# Reading a nanobody interface around a tryptophan

A tryptophan in a loop, just after a proline, is the landmark of this site on a CBS domain-containing protein from Actinomycetes. The binder is a nanobody of 116 residues, numbered sequentially along its chain, as the target is. All structures and binding effects here, however plausible, are computed rather than measured.

Target sequence: MPLLSARRLARRATLVTPDTPLAEAVRRAHTDHAGALVVVDHDGAPRGLVSEKAVTQTPEHRRPWVTVGDLTRGLEPDLTLPADLRGEALIEALRRAPAPEYLLLEPDGRVYGVLTVSDVDRTFTGI

Starting nanobody: QVQLQESGGGLVQAGGSLRLSCAASGNISSIYVMGWYRQAPGKEREFVAGIASGETYYADSVKGRFTISRDNAKNTVYLQMNSLKPEDTAVYYCAARDRRNRKMYWGQGTQVTVSS

Predicted complex (target, then binder):
């Protein structure tokens, strides 16, 4: 069976501050070829995620008028995972704290990327 | 800390045109977006048009008839309203959003009345 890896399944993320307008954040993600938005403080410390649903539910003409901070879900301990999780450890982590998206962190606390349950499910379907 | 001064409203016959202006002053360095909202009697205030970083945005009901533009030297935003309809009758408000404090700034409003 293929070895599951959080690093391999992760989406690249664009890092934004809470005061970044949503229209700008989306434009940066497109330029970066990123599939996720992660909110960080001015020091780079992770603060939260902007959910894919929240972005798609915001009409394009509204996006310049809201900030990513308006849409950010705060980080709870169960929403962060080590980026080096693999195999059964990864599956157990997802089962222990079910969520649609997780922030992946390097051992030093830097943001590695975002893991979505839909991407994990797609991998299982393709197995 | 930010002041918005509107002008250009008035009475016009259907099919006519008006141009609204909004001059911004004060501590405007953090203003990311400026634009126009409107409120007809008994209705909620609704988005009309906005301009942010050179990109323009329009409500579906005005697309193709209204054009928003900005004069950067004067810190002034304009709304050119063409092919006006009675349903465009409303108080038009200039609006701006500051990136740092999340506050929406509003002008006092200017009445646009479109007669049939």
């Amino acid at each position: 069976m293929p070895l599951l890896s959080a690093r391999r399944l992760a989406r690249r993320a664009t890092l934004v501050t809470p005061d970044t307008p949503l229209a700008e954040a989306v434009r940066r993600a497109h330029t970066d070829h990123a599939g996720a938005l992660v909110v960080v403080d001015h020091d780079g410390a992770p603060r939260g995620l902007v959910s894919e649903k929240a972005v798609t539910q915001t009409p394009e003409h509204r996006r310049p008028w809201v900030t990513v901070g308006d849409l950010t879900r705060g980080l709870e301990p169960d929403l962060t995972l080590p980026a080096d999780l693999r195999g059964e450890a990864l599956i157990e982590a997802l089962r222990r704290a079910p969520a649609p998206e997780y922030l992946l962190l390097e051992p030093d606390g830097r943001v590695y990327g975002v893991l979505t349950v839909s991407d994990v499910d797609r991998t299982f379907t393709g197995i | 800390q930010v002041q918005l001064q509107e002008s250009g409203g008035g009475l016009v016959q259907a099919g006519g045109s008006l141009r609204l202006s909004c001059a911004a002053s004060g501590n405007i360095s953090s203003i990311y977006v400026m634009g126009w909202y409107r409120q007809a009697p008994g209705k909620e205030r609704e988005f009309v048009a906005g301009i942010a970083s050179g990109e323009t945005y329009y409500a579906d009901s005005v697309k193709g008839r209204f054009t928003i533009s900005r004069d950067n030297a004067k810190n002034t935003v304009y709304l050119q309203m063409n092919s006006l309809k009675p349903e465009d009758t409303a108080v038009y408000y200039c609006a701006a959003r500051d990136r740092r404090n999340r506050k929406m700034y509003w002008g006092q409003g200017t009445q646009v009345t479109v007669s049939s």

Each trial mutates the parent sequence, meaning the best design so far, and is compared with it.

## Trial 1

Q: In CDR3, R97 lies against the target's W65, hydrogen-bonds to its backbone and forms a salt bridge with target D70. Is R to S at position 97 predicted to give the target a stronger partner?

A: No, an equivalent one, so the parent sequence stays. Serine still touches W65 but loses the polar links, and the salt bridge from binder E55 to target R27 also disappears. These links apparently add little overall.

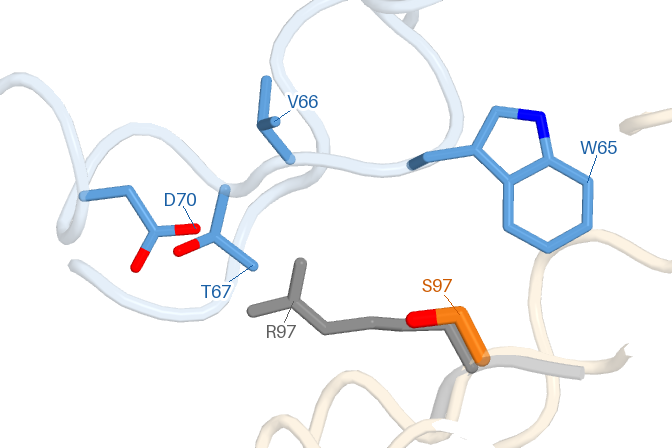
R to S at position 97 beside target W65, V66, T67 and D70, with the old side chain gray, the new one orange and the target blue. These views use one predicted model apiece and draw its polar contacts as dashes; the text follows the consensus of the predictions, so the two can differ.

## Trial 2

Q: Y57 in CDR2 rests on the target's H61 and P64. Does Y to I at position 57 strengthen or weaken the modelled complex?

A: It weakens it greatly and is dropped. No reliable binding arrangement emerges. A branched side chain probably cannot replace a flat ring against histidine and proline.

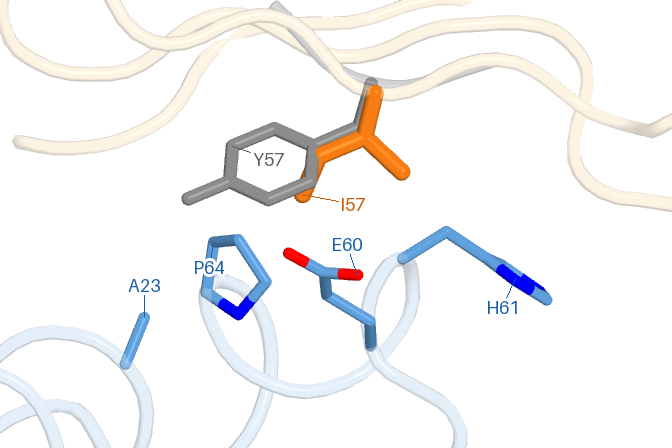
Y to I at position 57, overlaid on the earlier pose, near target E60, H61 and P64.

## Trial 3

Q: Y32 in CDR1 contacts the target's P21 and P64. Would Y to R at position 32 be preferred for engaging the target?

A: No, the parent sequence is predicted to bind far better and is kept. The variant's placement is uncertain. Flexible, charged arginine may match these prolines less well than tyrosine does.

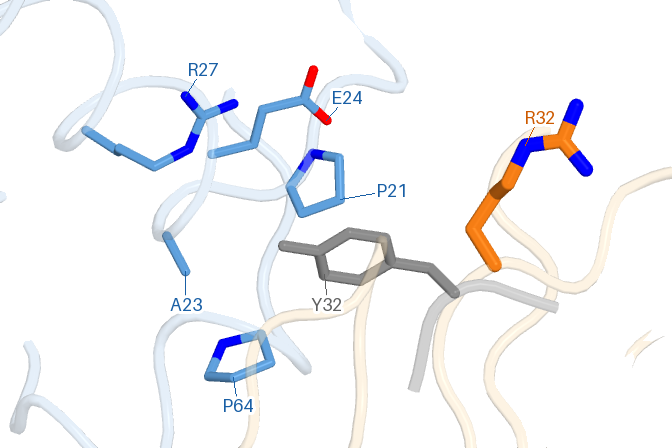
Y to R at position 32 near target P21, E24, R27 and P64.

## Trial 4

Q: In CDR2, S53 has no stable target contact, while Y57 meets target H61 and P64. Do S to A at position 53 and Y to Q at position 57 reduce predicted affinity?

A: Yes, it seems to fall sharply, and both are discarded. The variant has no dependable pose. Losing the ring is the likelier cause, though the mutations are not separated.

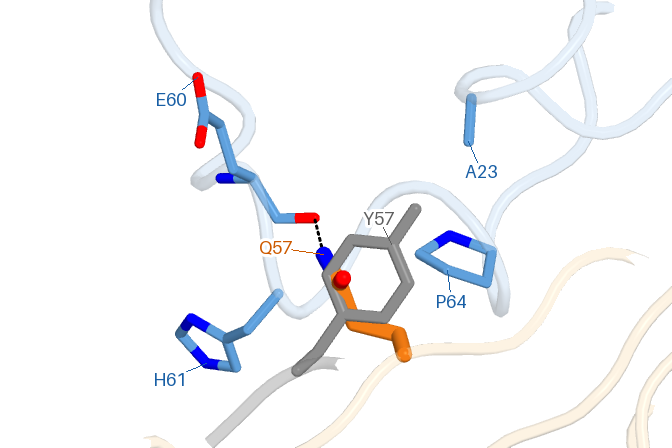
Y to Q at position 57 near target E60, H61 and P64.

## Trial 5

Q: Y32 touches target P21 and P64, and M104 in CDR3 leans on target W65. Give a verdict on Y to F at position 32 with M to D at position 104: tighter, looser or the same?

A: Much looser in the prediction, so neither is kept. No clear docking emerges. A carboxylate against tryptophan could be costly, but this pair cannot show which mutation is responsible.

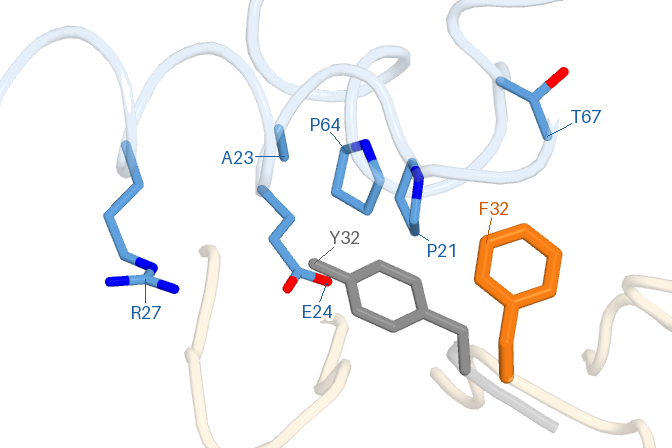
Y to F at position 32 near target P21, E24, R27 and P64.

## Trial 6

Q: R99 in CDR3 touches target P21 and forms a salt bridge with target E24. Would R to H at position 99 be a step backward?

A: No, a predicted step forward, and H99 enters the parent sequence. Histidine keeps the P21 contact and hydrogen-bonds to the backbone of target D19. The E24 salt bridge goes, as does the one from binder E55 to target R27. A compact polar ring may suit this loop better than a long charged chain.

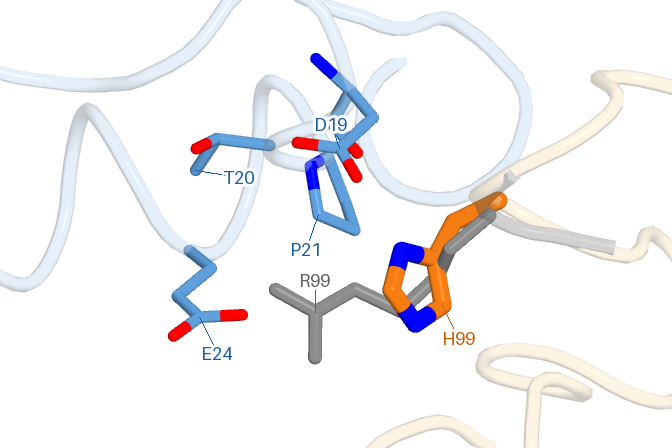
R to H at position 99 beside target D19, T20, P21 and E24.

## Trial 7

Q: In the new parent sequence, Y32 still spans target P21 and P64. Is Y to N at position 32 expected to make a stronger partner?

A: No, a weaker one, and tyrosine stays. Asparagine touches P21 and hydrogen-bonds to the backbone of P64. That bond apparently does not repay the lost packing against P64.

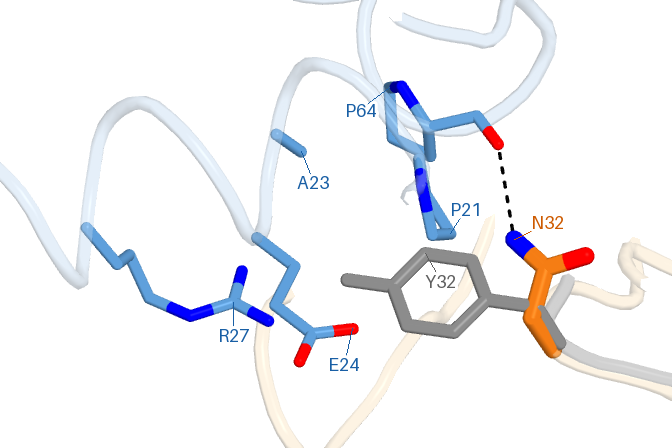
Y to N at position 32 near target P21, E24, R27 and P64.

## Trial 8

Q: Y57 now lies along target E60, H61 and P64. Does Y to G at position 57 strengthen or weaken the computed complex?

A: It weakens it severely and is set aside. The nanobody has no well-defined position. Glycine removes the whole side chain, presumably leaving this helical patch uncovered.

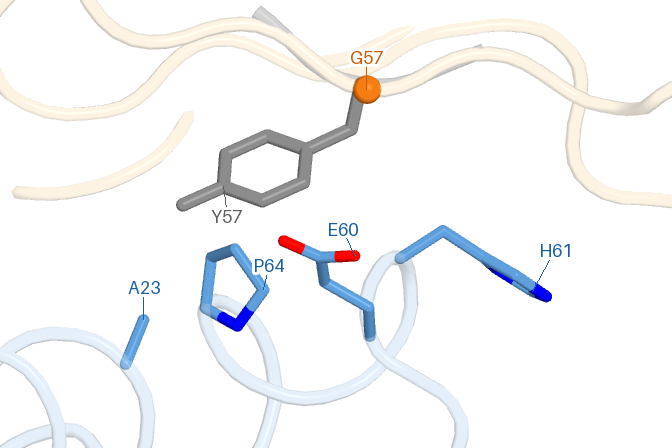
Y to G at position 57, overlaid on the earlier pose, near target E60, H61 and P64.

## Trial 9

Q: G50 in CDR2 only grazes target W65. Would G to I at position 50 be preferred over the parent sequence?

A: No, the parent sequence is expected to bind far better and remains. The variant cannot be placed reliably. Glycine may leave room for the tryptophan that isoleucine would fill.

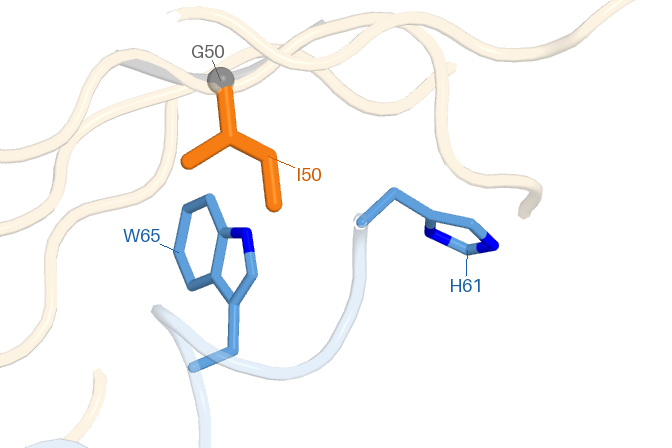
G to I at position 50, overlaid on the earlier pose, near target H61 and W65.

## Trial 10

Q: R97 still touches target W65, bonds to its backbone and pairs with target D70. Does R to L at position 97 reduce predicted affinity?

A: No, it seems steady, and the parent sequence is unchanged. Like serine, leucine keeps only the contact with W65. This again suggests that arginine's polar links are dispensable.

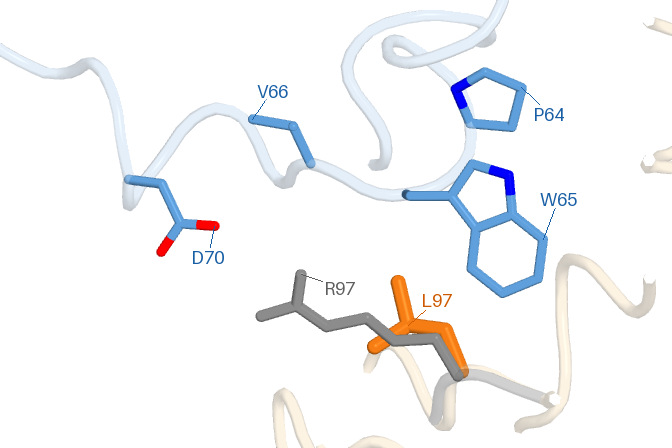
R to L at position 97 beside target P64, W65, V66 and D70.

## Trial 11

Q: Y57 covers target E60, H61 and P64. What is the verdict on Y to L at position 57: tighter, looser or the same?

A: Far looser, as modelled, so it is not kept. No convincing complex emerges. Leucine is hydrophobic but shorter and not flat, so hydrophobicity alone appears insufficient.

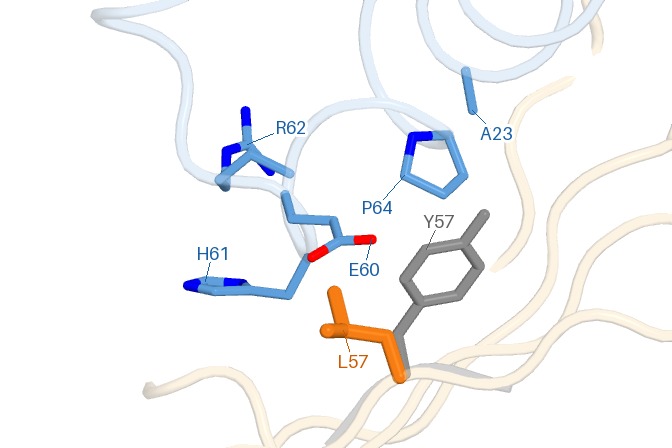
Y to L at position 57, overlaid on the earlier pose, near target E60, H61, R62 and P64.

## Trial 12

Q: In CDR1, Y32 meets target P21 and P64, and V33 meets target P64 and W65. Would Y to W at position 32 with V to M at position 33 be a step backward?

A: Yes, predicted binding worsens greatly, and both are dropped. The pose is unresolved. These larger side chains may crowd P64, though either mutation could be responsible.

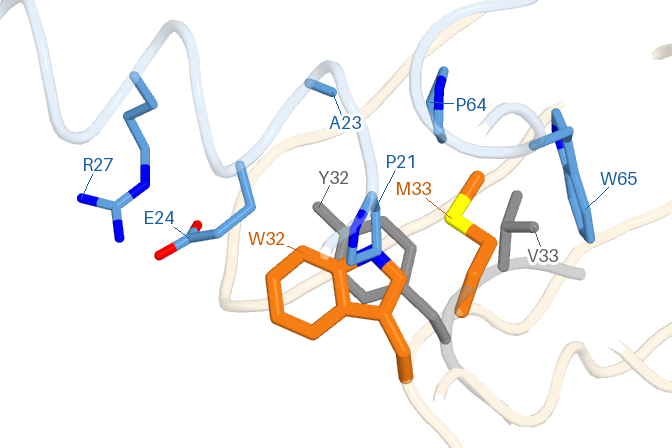
Y to W at position 32 and V to M at position 33 near target P21, P64 and W65.

## Trial 13

Q: A52 in CDR2 just brushes target P64. Is A to I at position 52 predicted to give the target a stronger partner?

A: No, a weaker one, so alanine stays. Isoleucine reaches target P21 and P64, but binder Y32 loses its contact with P64. The added bulk seems to compete with the tyrosine.

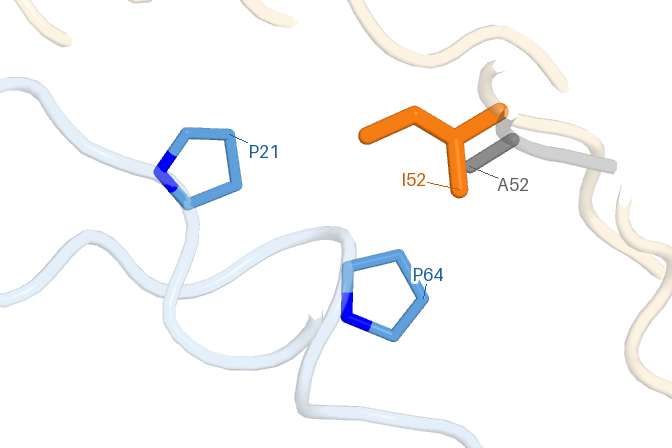
A to I at position 52 beside target P21 and P64.

## Trial 14

Q: V33 touches target P64 and W65, and A95 in CDR3 touches W65. Do V to I at position 33 and A to I at position 95 strengthen or weaken the modelled complex?

A: They weaken it greatly and are discarded. No trustworthy pose is found. Together they may narrow the space for W65, but their separate effects are unknown.

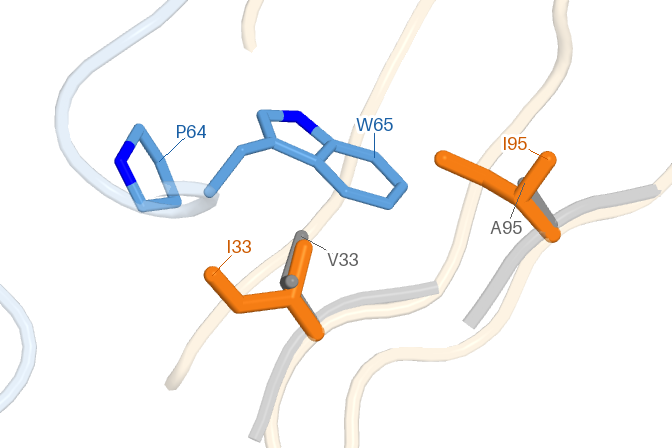
V to I at position 33 and A to I at position 95, overlaid on the earlier pose, near target P64 and W65.

## Trial 15

Q: G35 in CDR1 makes faint contact with target W65, and M104 rests against it. Would G to Y at position 35 with M to R at position 104 be preferred?

A: No, the parent sequence is predicted to bind far better and is retained. The variant's docking is uncertain. Added bulk, added charge or both could disturb the pocket around W65.

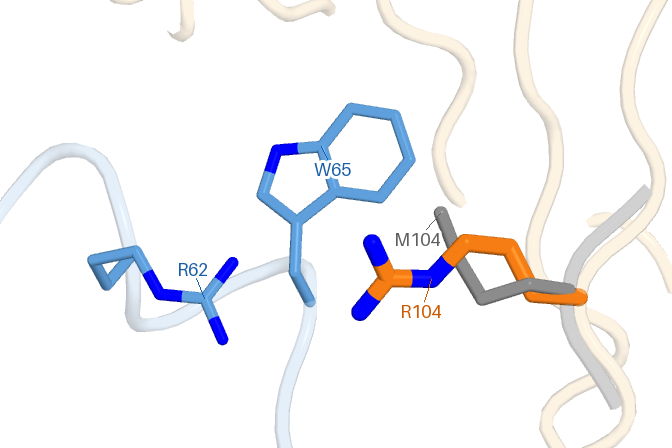
M to R at position 104, overlaid on the earlier pose, near target R62 and W65.

## Trial 16

Q: Y32 sits against target P21 and P64. Does Y to F at position 32, on its own, reduce predicted affinity?

A: Yes, it seems to drop steeply, so tyrosine stays. No reliable pose remains, although only a hydroxyl is removed. The contacts explain neither this nor why asparagine does less harm.

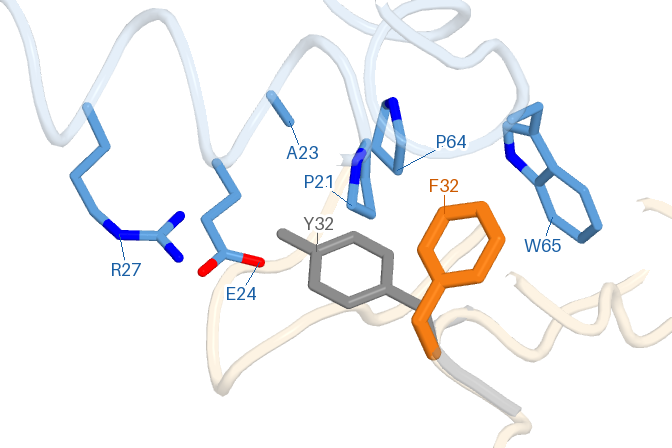
Y to F at position 32, overlaid on the earlier pose, near target P21, E24, R27 and P64.

## Trial 17

Q: V33 contacts target P64 and W65, while Y57 contacts target E60, H61 and P64. What is the verdict on V to P at position 33 with Y to V at position 57?

A: Much looser by prediction, and neither is carried forward. The binding geometry is unclear. Losing Y57 could suffice, as earlier trials suggest, though proline might also distort CDR1.

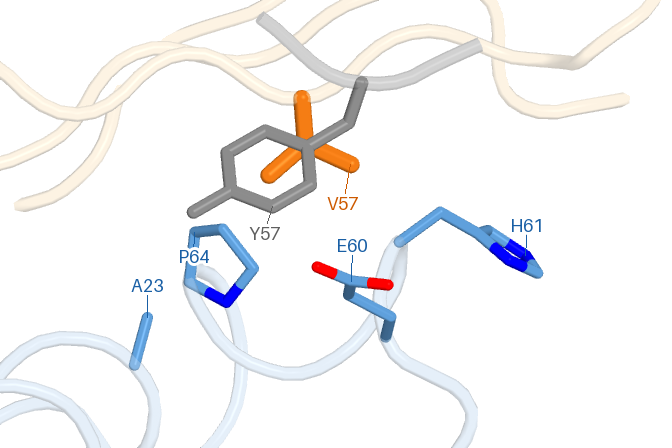
Y to V at position 57 near target E60, H61 and P64.

## Trial 18

Q: R97 engages target W65 and D70, while N101 in CDR3 has no lasting target contact. Would R to K at position 97 with N to T at position 101 be a step backward?

A: No, a large predicted step forward, and both are kept. K97 retains the packing and backbone hydrogen bond with W65 but loses the D70 salt bridge. T101 makes no steady contact.

Binder H99 trades its bond to target D19 for one to the backbone of P64, and now touches W65 and V66. CDR3 may be settling more snugly, but neither mutation can be credited alone.

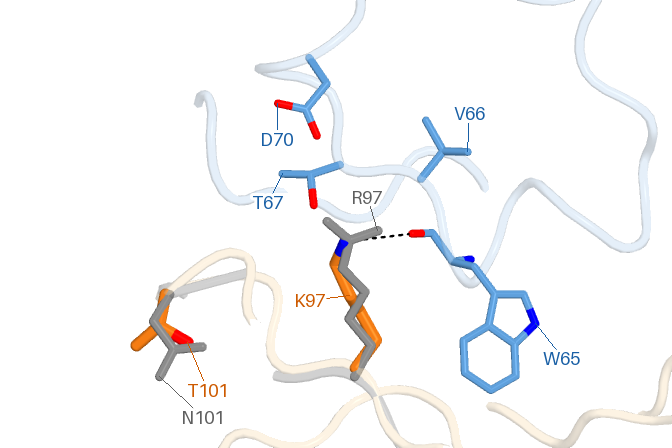
R to K at position 97 and N to T at position 101, with target W65, V66, T67 and D70.

## What this target wants from a binder

The best design combines K97, H99 and T101. It is predicted to bind far better than the starting nanobody, with moderate confidence in the modelled interface.

Final sequence: QVQLQESGGGLVQAGGSLRLSCAASGNISSIYVMGWYRQAPGKEREFVAGIASGETYYADSVKGRFTISRDNAKNTVYLQMNSLKPEDTAVYYCAAKDHRTRKMYWGQGTQVTVSS

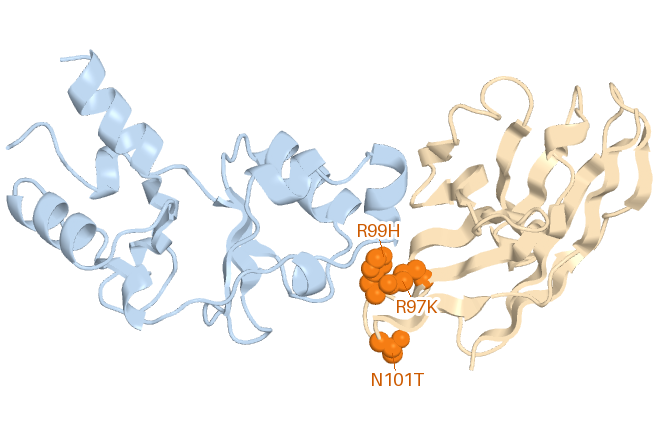
The final complex, with the target pale blue, the binder pale orange and the side chains that differ from the start as orange spheres.

The predictions favor a largely nonpolar pocket for target W65, lined by binder V33, A95, K97 and M104 and the framework residues Y37 and F47. They also favor tyrosine at binder position 32, against target P21 and P64, and at position 57, against target E60, H61 and P64. Even phenylalanine fares poorly at 32, and no other aromatic residue is tested at 57.

In CDR3, they favor histidine at 99, which finally touches target P21, W65, V66 and T67 and hydrogen-bonds to T67 and the P64 backbone. Position 97 tolerates varied side chains, and the best result comes with lysine there and threonine at 101. The salt bridges from binder positions 55, 97 and 99 appear expendable, while the one from binder R102 to target D70 persists untested.

The predictions argue against replacing either of those tyrosines or adding bulk at binder positions 50 and 52. Larger residues at 33, 35 and 95 and charge at 104 also look risky, although that evidence comes only from paired mutations.